Researcher: The target is a Nudix hydrolase domain-containing protein from Gammaproteobacteria. Its site spans strands, loops and short stretches of helix.

Target sequence: MSPPFDPFERLPRALHPLDQPPSGPGWNHAELADLLPLDVPLRLAAVLVALVQRPAGPRVLLTRRTEALRLHAGQVSFPGGRIEASDTDPVAAALREAQEEVGLASSHSSPLGYLDPFVTITGFHVYPVVATVGDDYQPVVDPSEVAEAFEVPLGFLLDPANVHELEVDWQGRRRRLLEYRYEGHRIWGATAAMLVNFRQRLEQAA

Starting minibinder, 81 residues: SEEEIKRMRSAYETLLDIVKEYKRSGNRVSPSTKEKLKELLTEQGFSAFDMEDMTDKEIGEILMRLYENSKTPLIKAIEAQ

Computed backbone of the complex, before any changes:
Amino acid sequence: MSPPFDPFERLPRALHPLDQPPSGPGWNHAELADLLPLDVPLRLAAVLVALVQRPAGPRVLLTRRTEALRLHAGQVSFPGGRIEASDTDPVAAALREAQEEVGLASSHSSPLGYLDPFVTITGFHVYPVVATVGDDYQPVVDPSEVAEAFEVPLGFLLDPANVHELEVDWQGRRRRLLEYRYEGHRIWGATAAMLVNFRQRLEQAA
Amino acid sequence: SEEEIKRMRSAYETLLDIVKEYKRSGNRVSPSTKEKLKELLTEQGFSAFDMEDMTDKEIGEILMRLYENSKTPLIKAIEAQ
């Protein structure tokens, strides 16, 4: 089911500008406030929310991480990683990681802007970088890091009926886990949370 | 309540087992310690992908922080009974 609006019409209003990377508290700050003290220095990371422009509509590029010794499927995440000193900005970091992990050449990517920042329990401040990618992109994974690259229709992700909430206990506290399931893939945790932030920003950009 | 204390104790005991292994290794982040911490985080819906970019010192700091965060509220709740 397609969303009730054209997401590309709303993107310019839904994203923080490329020249103003968001520096405020993470979108999930209230959830983590009692788990990650303010005096812990945050490390910087970037992920790429790549909108691959396929003929049937835009699709979001995701990866399933390589698992050598685990009994369950690898974690689903965006391409991405730590921002390094050589990166000029979070966009450069996201594109560098995507090229290394899934063979996405930066010349095939058109960065648009940022979602809200996300803070991990491990102390990373994550810049989610939204970019469009041409239909000619063919994934080439680095198997040492990525077991599989796959794509999910943006329309599926923008339908609120497709995100589910589960309750889990964390250190004696109840938490809500967000989850999408698509063609045998479980998309959950930070990845699902960032996708929900994307949907919410698009919805609010009317 | 006693149910909240039981949940707090379970979380504390899980982390304590991981911390004991970490301490026995001389404050090293063994592959086993790293894997147990990653599994705990992912079971609770936190992304563990960023741990691949962390040093052993950074991982050890996270482990000890999580352990103290599970311990102190449990002690306070027991003392308030």

How are replacements judged?

Modeller: Structures and outcomes alike are computed, with each effect inferred by comparing predicted interfaces rather than measured. Every round alters the template, meaning the best binder so far.

Researcher: What do L41Q and E58K do?

Modeller: Binder L41 rests against target W170, and E58 forms salt bridges with target R43 and R82. The variant is predicted to bind far worse and has no reliable pose. Lysine may repel those arginines, though neither replacement is isolated.

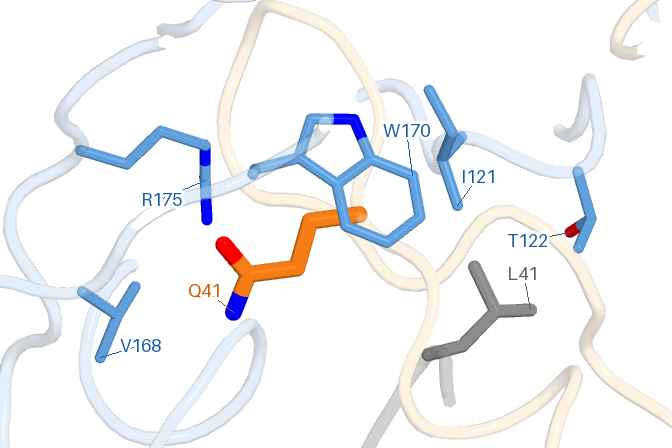
L41Q laid onto the earlier pose near target I121 and W170, with the old side chain gray, the new orange and target residues blue. The close-ups each come from a single predicted structure, whose polar contacts are dashed; some don't hold up in repeat predictions, and the text doesn't count them.

Researcher: And D53W?

Modeller: D53 hydrogen-bonds to target R82 but sits near the target's acidic E97. The calculation strongly favors tryptophan, which enters the template. It keeps a backbone bond to R82 and covers target A45, G80, G81 and F124. A broad ring probably suits this nonpolar patch, while removing charge repulsion.

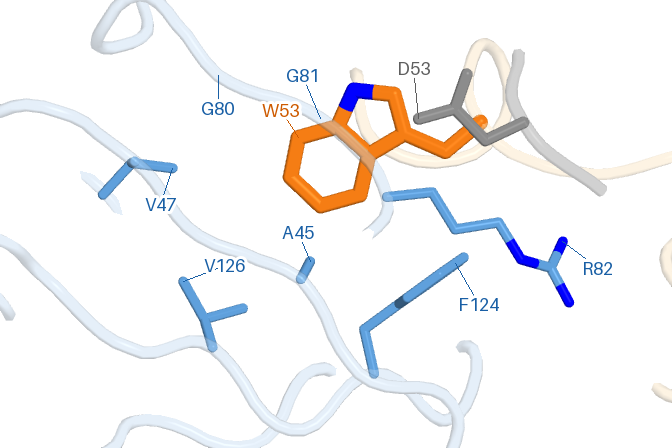
D53W among target A45, G80, G81 and F124.

Researcher: What about K38N in helix 2?

Modeller: K38 pairs with target E67. Asparagine is predicted to bind worse. It only grazes target L71 and Q75, so the lost salt bridge is the likely cost.

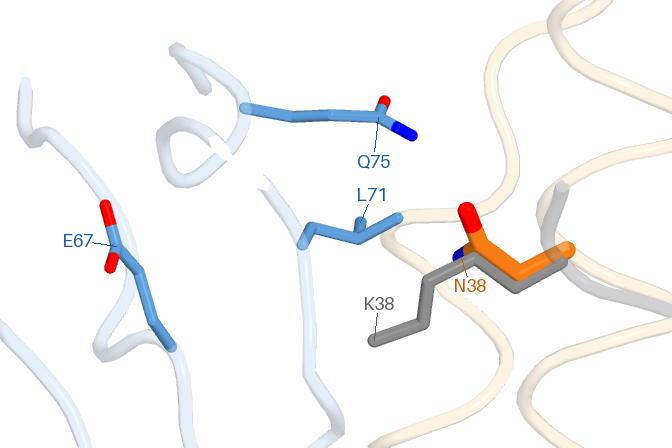
K38N near target E67, L71 and Q75.

Researcher: E43R, D50Q and E52R together?

Modeller: E43 skims target D169. In helix 3, D50 hydrogen-bonds to target T120 and T122, and E52 pairs with target R65. The calculation disfavors the combination. R43 brushes target V168, Q50 loses both hydrogen bonds, and R52 trades its salt bridge for a bond to the target's T66 backbone. Either loss could matter.

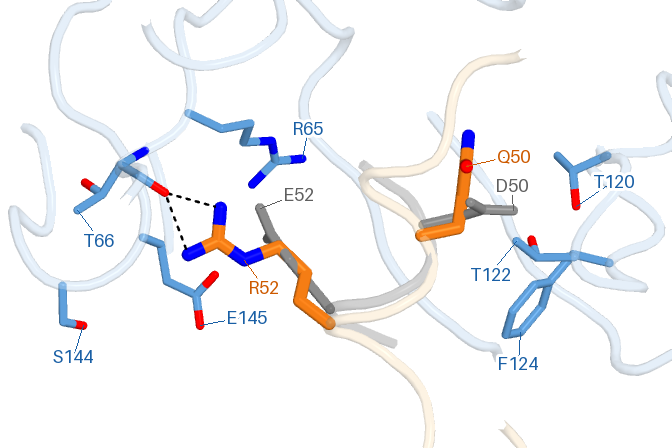
D50Q and E52R with target R65, T120 and T122.

Researcher: How do Q44N, N69Q and P73A fare?

Modeller: Q44 touches target D169, W170 and R175, N69 bonds to the target's L35 backbone, and P73 has no stable partner. This set is predicted to bind better and becomes the template. N44 retains W170 and R175, Q69 retains L35, and A73 meets target Q171. Removing proline may also steady helix 4, but the credit cannot be divided.

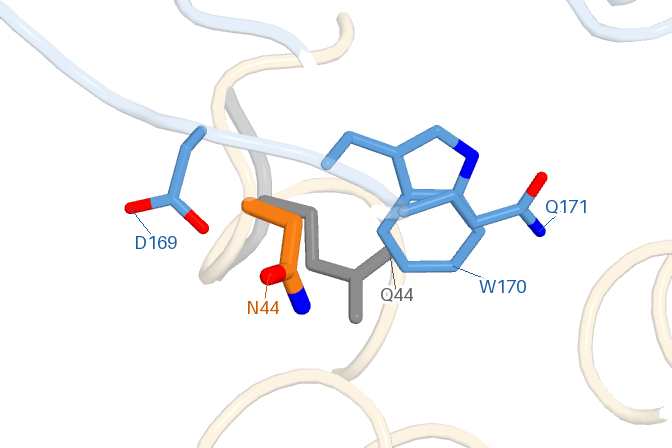
Q44N beside target D169, W170 and Q171.

Researcher: R7Y with W53Y?

Modeller: R7, in helix 1, forms a salt bridge with target D169, while W53 covers its patch, including target V47. The pair is predicted to bind worse. Y7 has no lasting contact, and Y53 loses V47 and the bond to target R82. Both replacements may contribute.

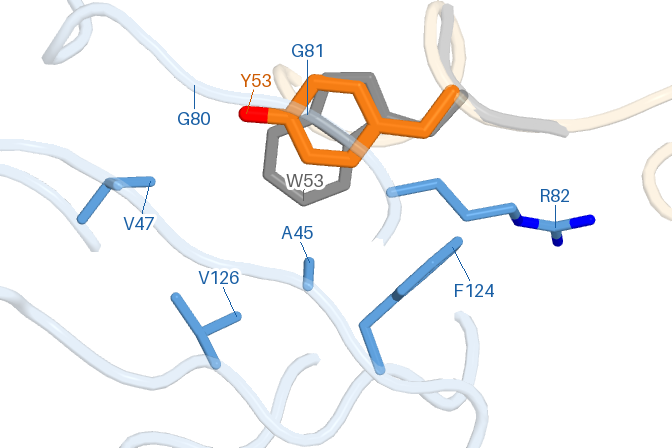
W53Y among target A45, V47, R82 and F124.

Researcher: What happens with E52W, W53H and R65Y?

Modeller: E52 pairs with target R65, W53 spans its patch, and the binder's own R65 bonds to the backbone of target L35 and I121. The calculation strongly disfavors this set. W52 meets target S144 and E145, H53 loses target A45, V47 and F124, and Y65 lies against target L36 and P37. The new contacts apparently cannot repay the lost bonds and packing.

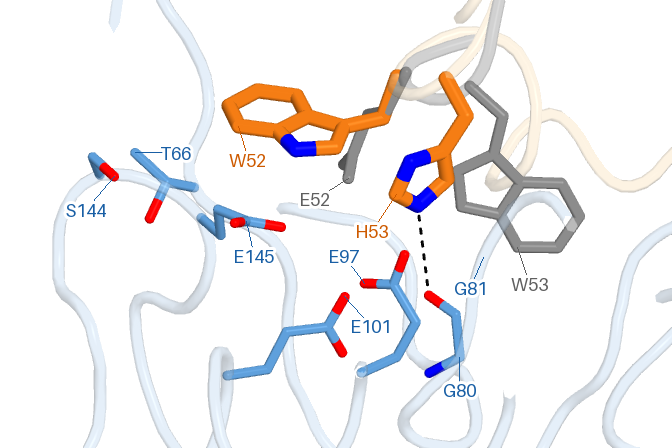
W53H and E52W near target G80, G81, S144 and E145.

Researcher: And E4Q in helix 1?

Modeller: E4 forms a salt bridge with target R174. Predicted binding is about the same, so the template stands. Q4 merely brushes target D169 and G172, suggesting that this bridge adds little.

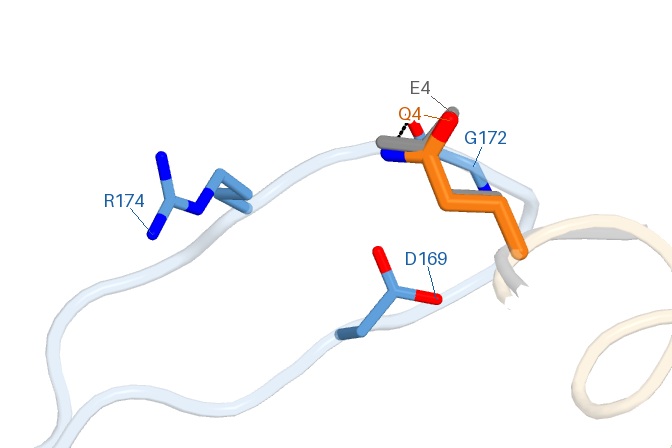
E4Q near target D169, G172 and R174.

Researcher: L41Y plus E52Y?

Modeller: In this template L41 lightly touches target I121 and T122, and E52 pairs with target R65. The variant is predicted to bind far worse. Both tyrosines lie against those same partners, but the salt bridge is gone. That loss, or the bulk at position 41, may be responsible.

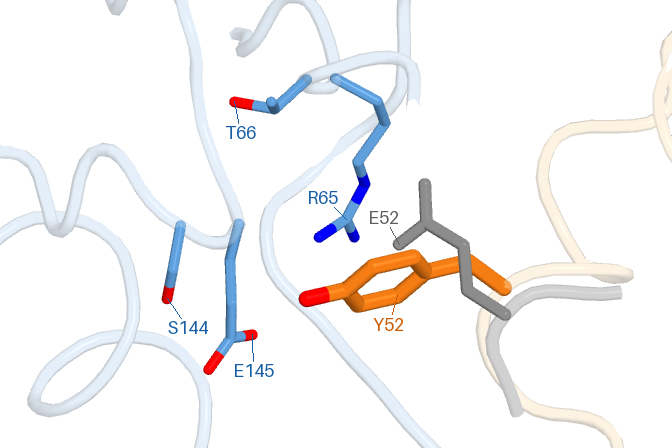
E52Y beside target R65 and E145.

Researcher: What does S47Y do?

Modeller: This loop serine hydrogen-bonds to the target's A190 backbone. Tyrosine is disfavored by the calculation. It touches target S77, T120, A190 and M194, but the serine's bond disappears, as does one from binder A48 to target Q75. The ring probably displaces the loop.

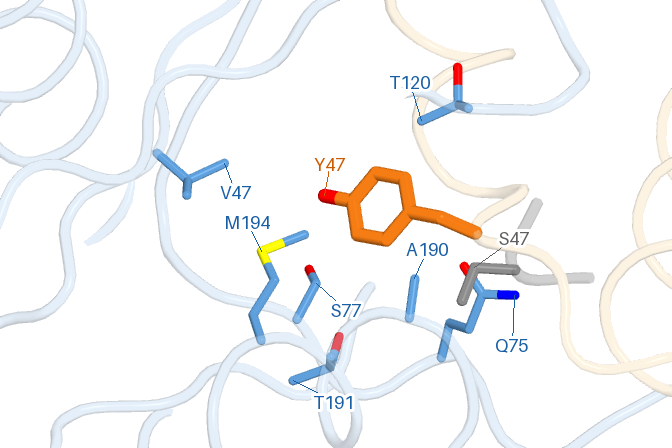
S47Y among target S77, T120, A190 and M194.

Researcher: N44G, F49W and E61P?

Modeller: N44 leans on target W170, F49 contacts target Q75, S77 and A190, and E61 grazes target R43. The calculation shows no real preference, and none is kept. G44 holds its backbone bond to target R175, W49 adds target T191 and M194, and P61 has no steady partner. Gains and losses may cancel.

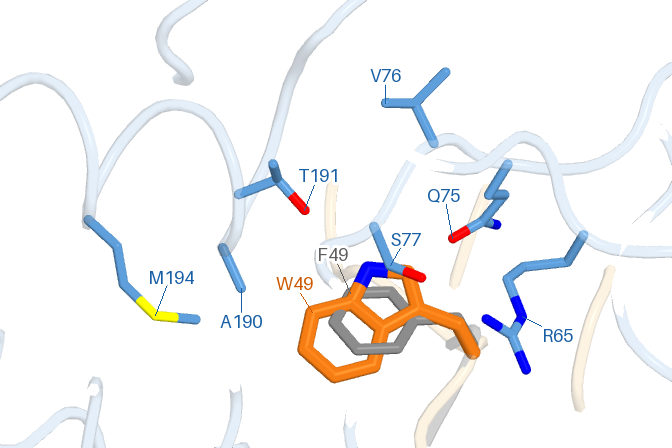
F49W near target S77, T191 and M194.

Researcher: How about N44D with E61Q?

Modeller: Again N44 contacts target W170 and R175, and E61 hardly reaches target R43. This pair is predicted to bind worse. D44 keeps both contacts and Q61 has none, which explains little. Repulsion between D44 and target D169 is one possibility.

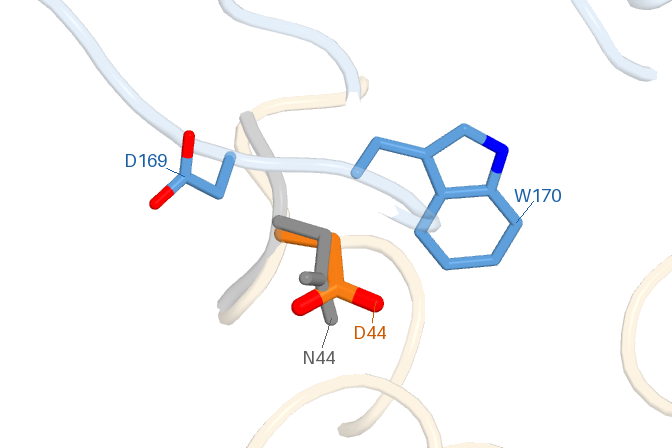
N44D beside target D169 and W170.

Researcher: A48S, F49N and E52D?

Modeller: The A48 and F49 backbones bond to target Q75, F49 also touches target S77 and A190, and E52 pairs with target R65. Predicted binding hardly moves, leaving the template unchanged. S48 adds a bond to Q75, N49 shifts to target R65, and D52 preserves the salt bridge. Charge may matter more than length at position 52.

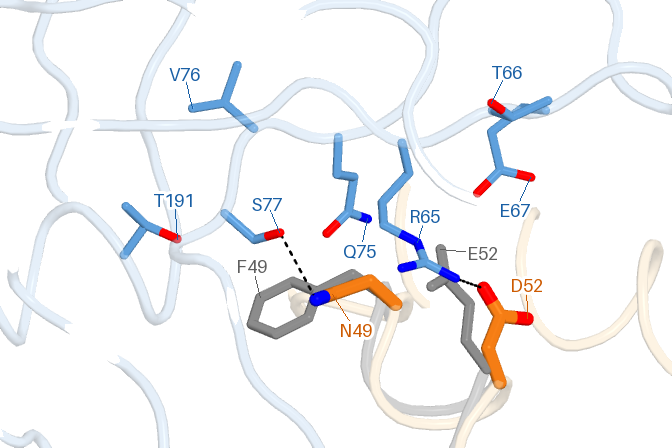
F49N and E52D with target R65, Q75 and S77.

Researcher: And N44G alone?

Modeller: N44 rests on target W170. Glycine is predicted to bind about equally and is not adopted. The backbone bond to target R175 survives, so the side chain seems dispensable.

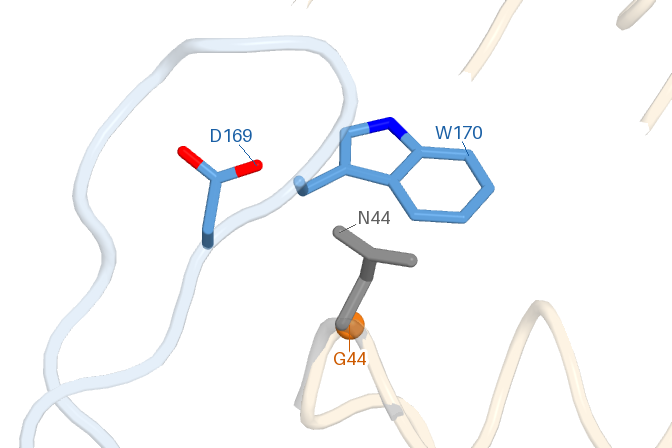
N44G beside target D169 and W170.

Researcher: What of A11V and I62L?

Modeller: A11 in helix 1 touches target W170, and I62 in helix 4 touches target T122. The calculation favors the pair, and both join the template. Their partners stay the same, while binder D50 gains packing against T122. A closer nonpolar fit is plausible, from either replacement.

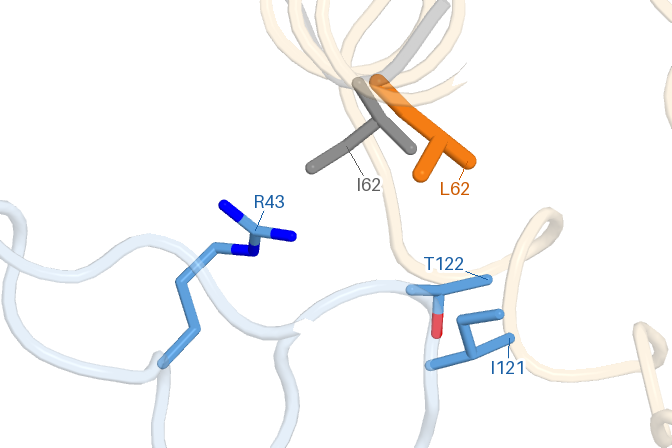
I62L near target R43, I121 and T122.

Researcher: V11W with E52W?

Modeller: V11 sits against target W170, and E52 pairs with target R65. The variant is predicted to bind worse. W11 still meets W170, while W52 lies on target R65 and E145. The missing salt bridge is again a suspect, though bulk at position 11 could contribute.

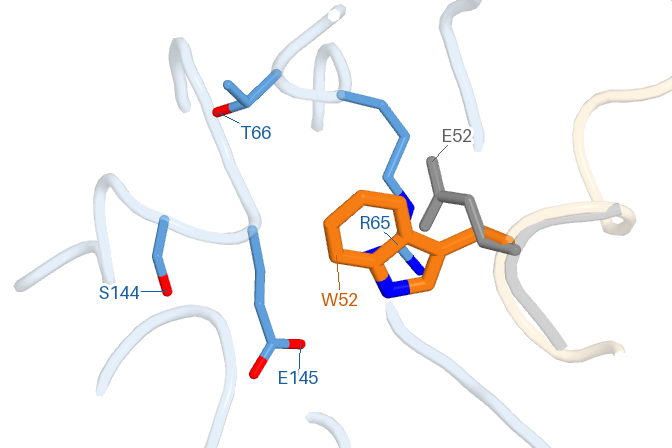
E52W beside target R65 and E145.

Researcher: And F46Y?

Modeller: This loop ring nestles against target I121, W170 and R175. Predicted binding is essentially unchanged, so phenylalanine stays. Tyrosine keeps those contacts and adds a hydrogen bond to R175, which may only offset the cost of taking its hydroxyl out of water.

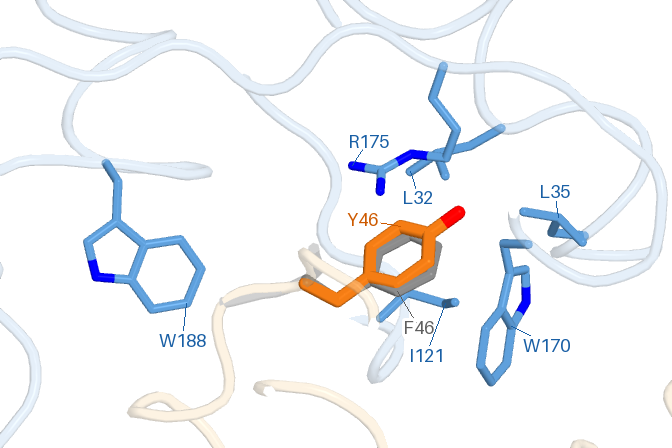
F46Y among target I121, W170 and R175.

Researcher: Which design comes out best overall?

Modeller: The one carrying A11V, Q44N, D53W, I62L, N69Q and P73A, which is predicted to bind far better than the start.

Its sequence: SEEEIKRMRSVYETLLDIVKEYKRSGNRVSPSTKEKLKELLTENGFSAFDMEWMTDKEIGELLMRLYEQSKTALIKAIEAQ

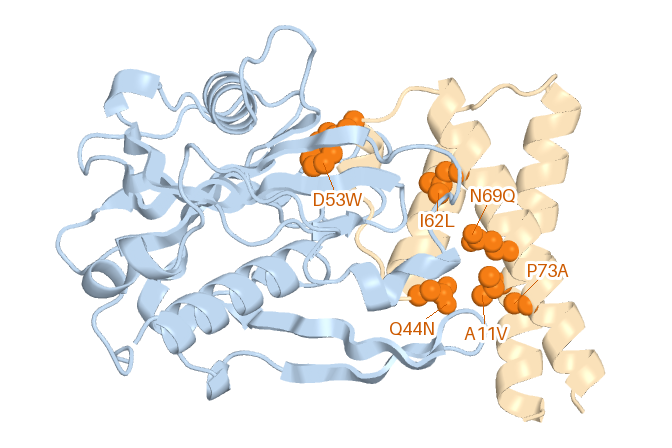
The final complex, with the target pale blue, the binder pale orange and side chains differing from the start as orange spheres.

Researcher: So what does this target want from a binder?

Modeller: The clearest predictions, from single replacements, favor tryptophan at binder position 53 over the patch around target F124, lysine at 38 opposite target E67, and a small serine at 47 bonding to target A190.

Combined replacements suggest acids at 52 and 58 facing target arginines, aspartate at 50 for target T120 and T122, and medium-sized nonpolar residues at 11, 41 and 62. Position 46 accepts phenylalanine or tyrosine, while 4 and 49 appear tolerant.

The predictions favor avoiding bulk at 47 and, less certainly, smaller rings at 53, an acid at 44, or loss of negative charge at 52 and 58.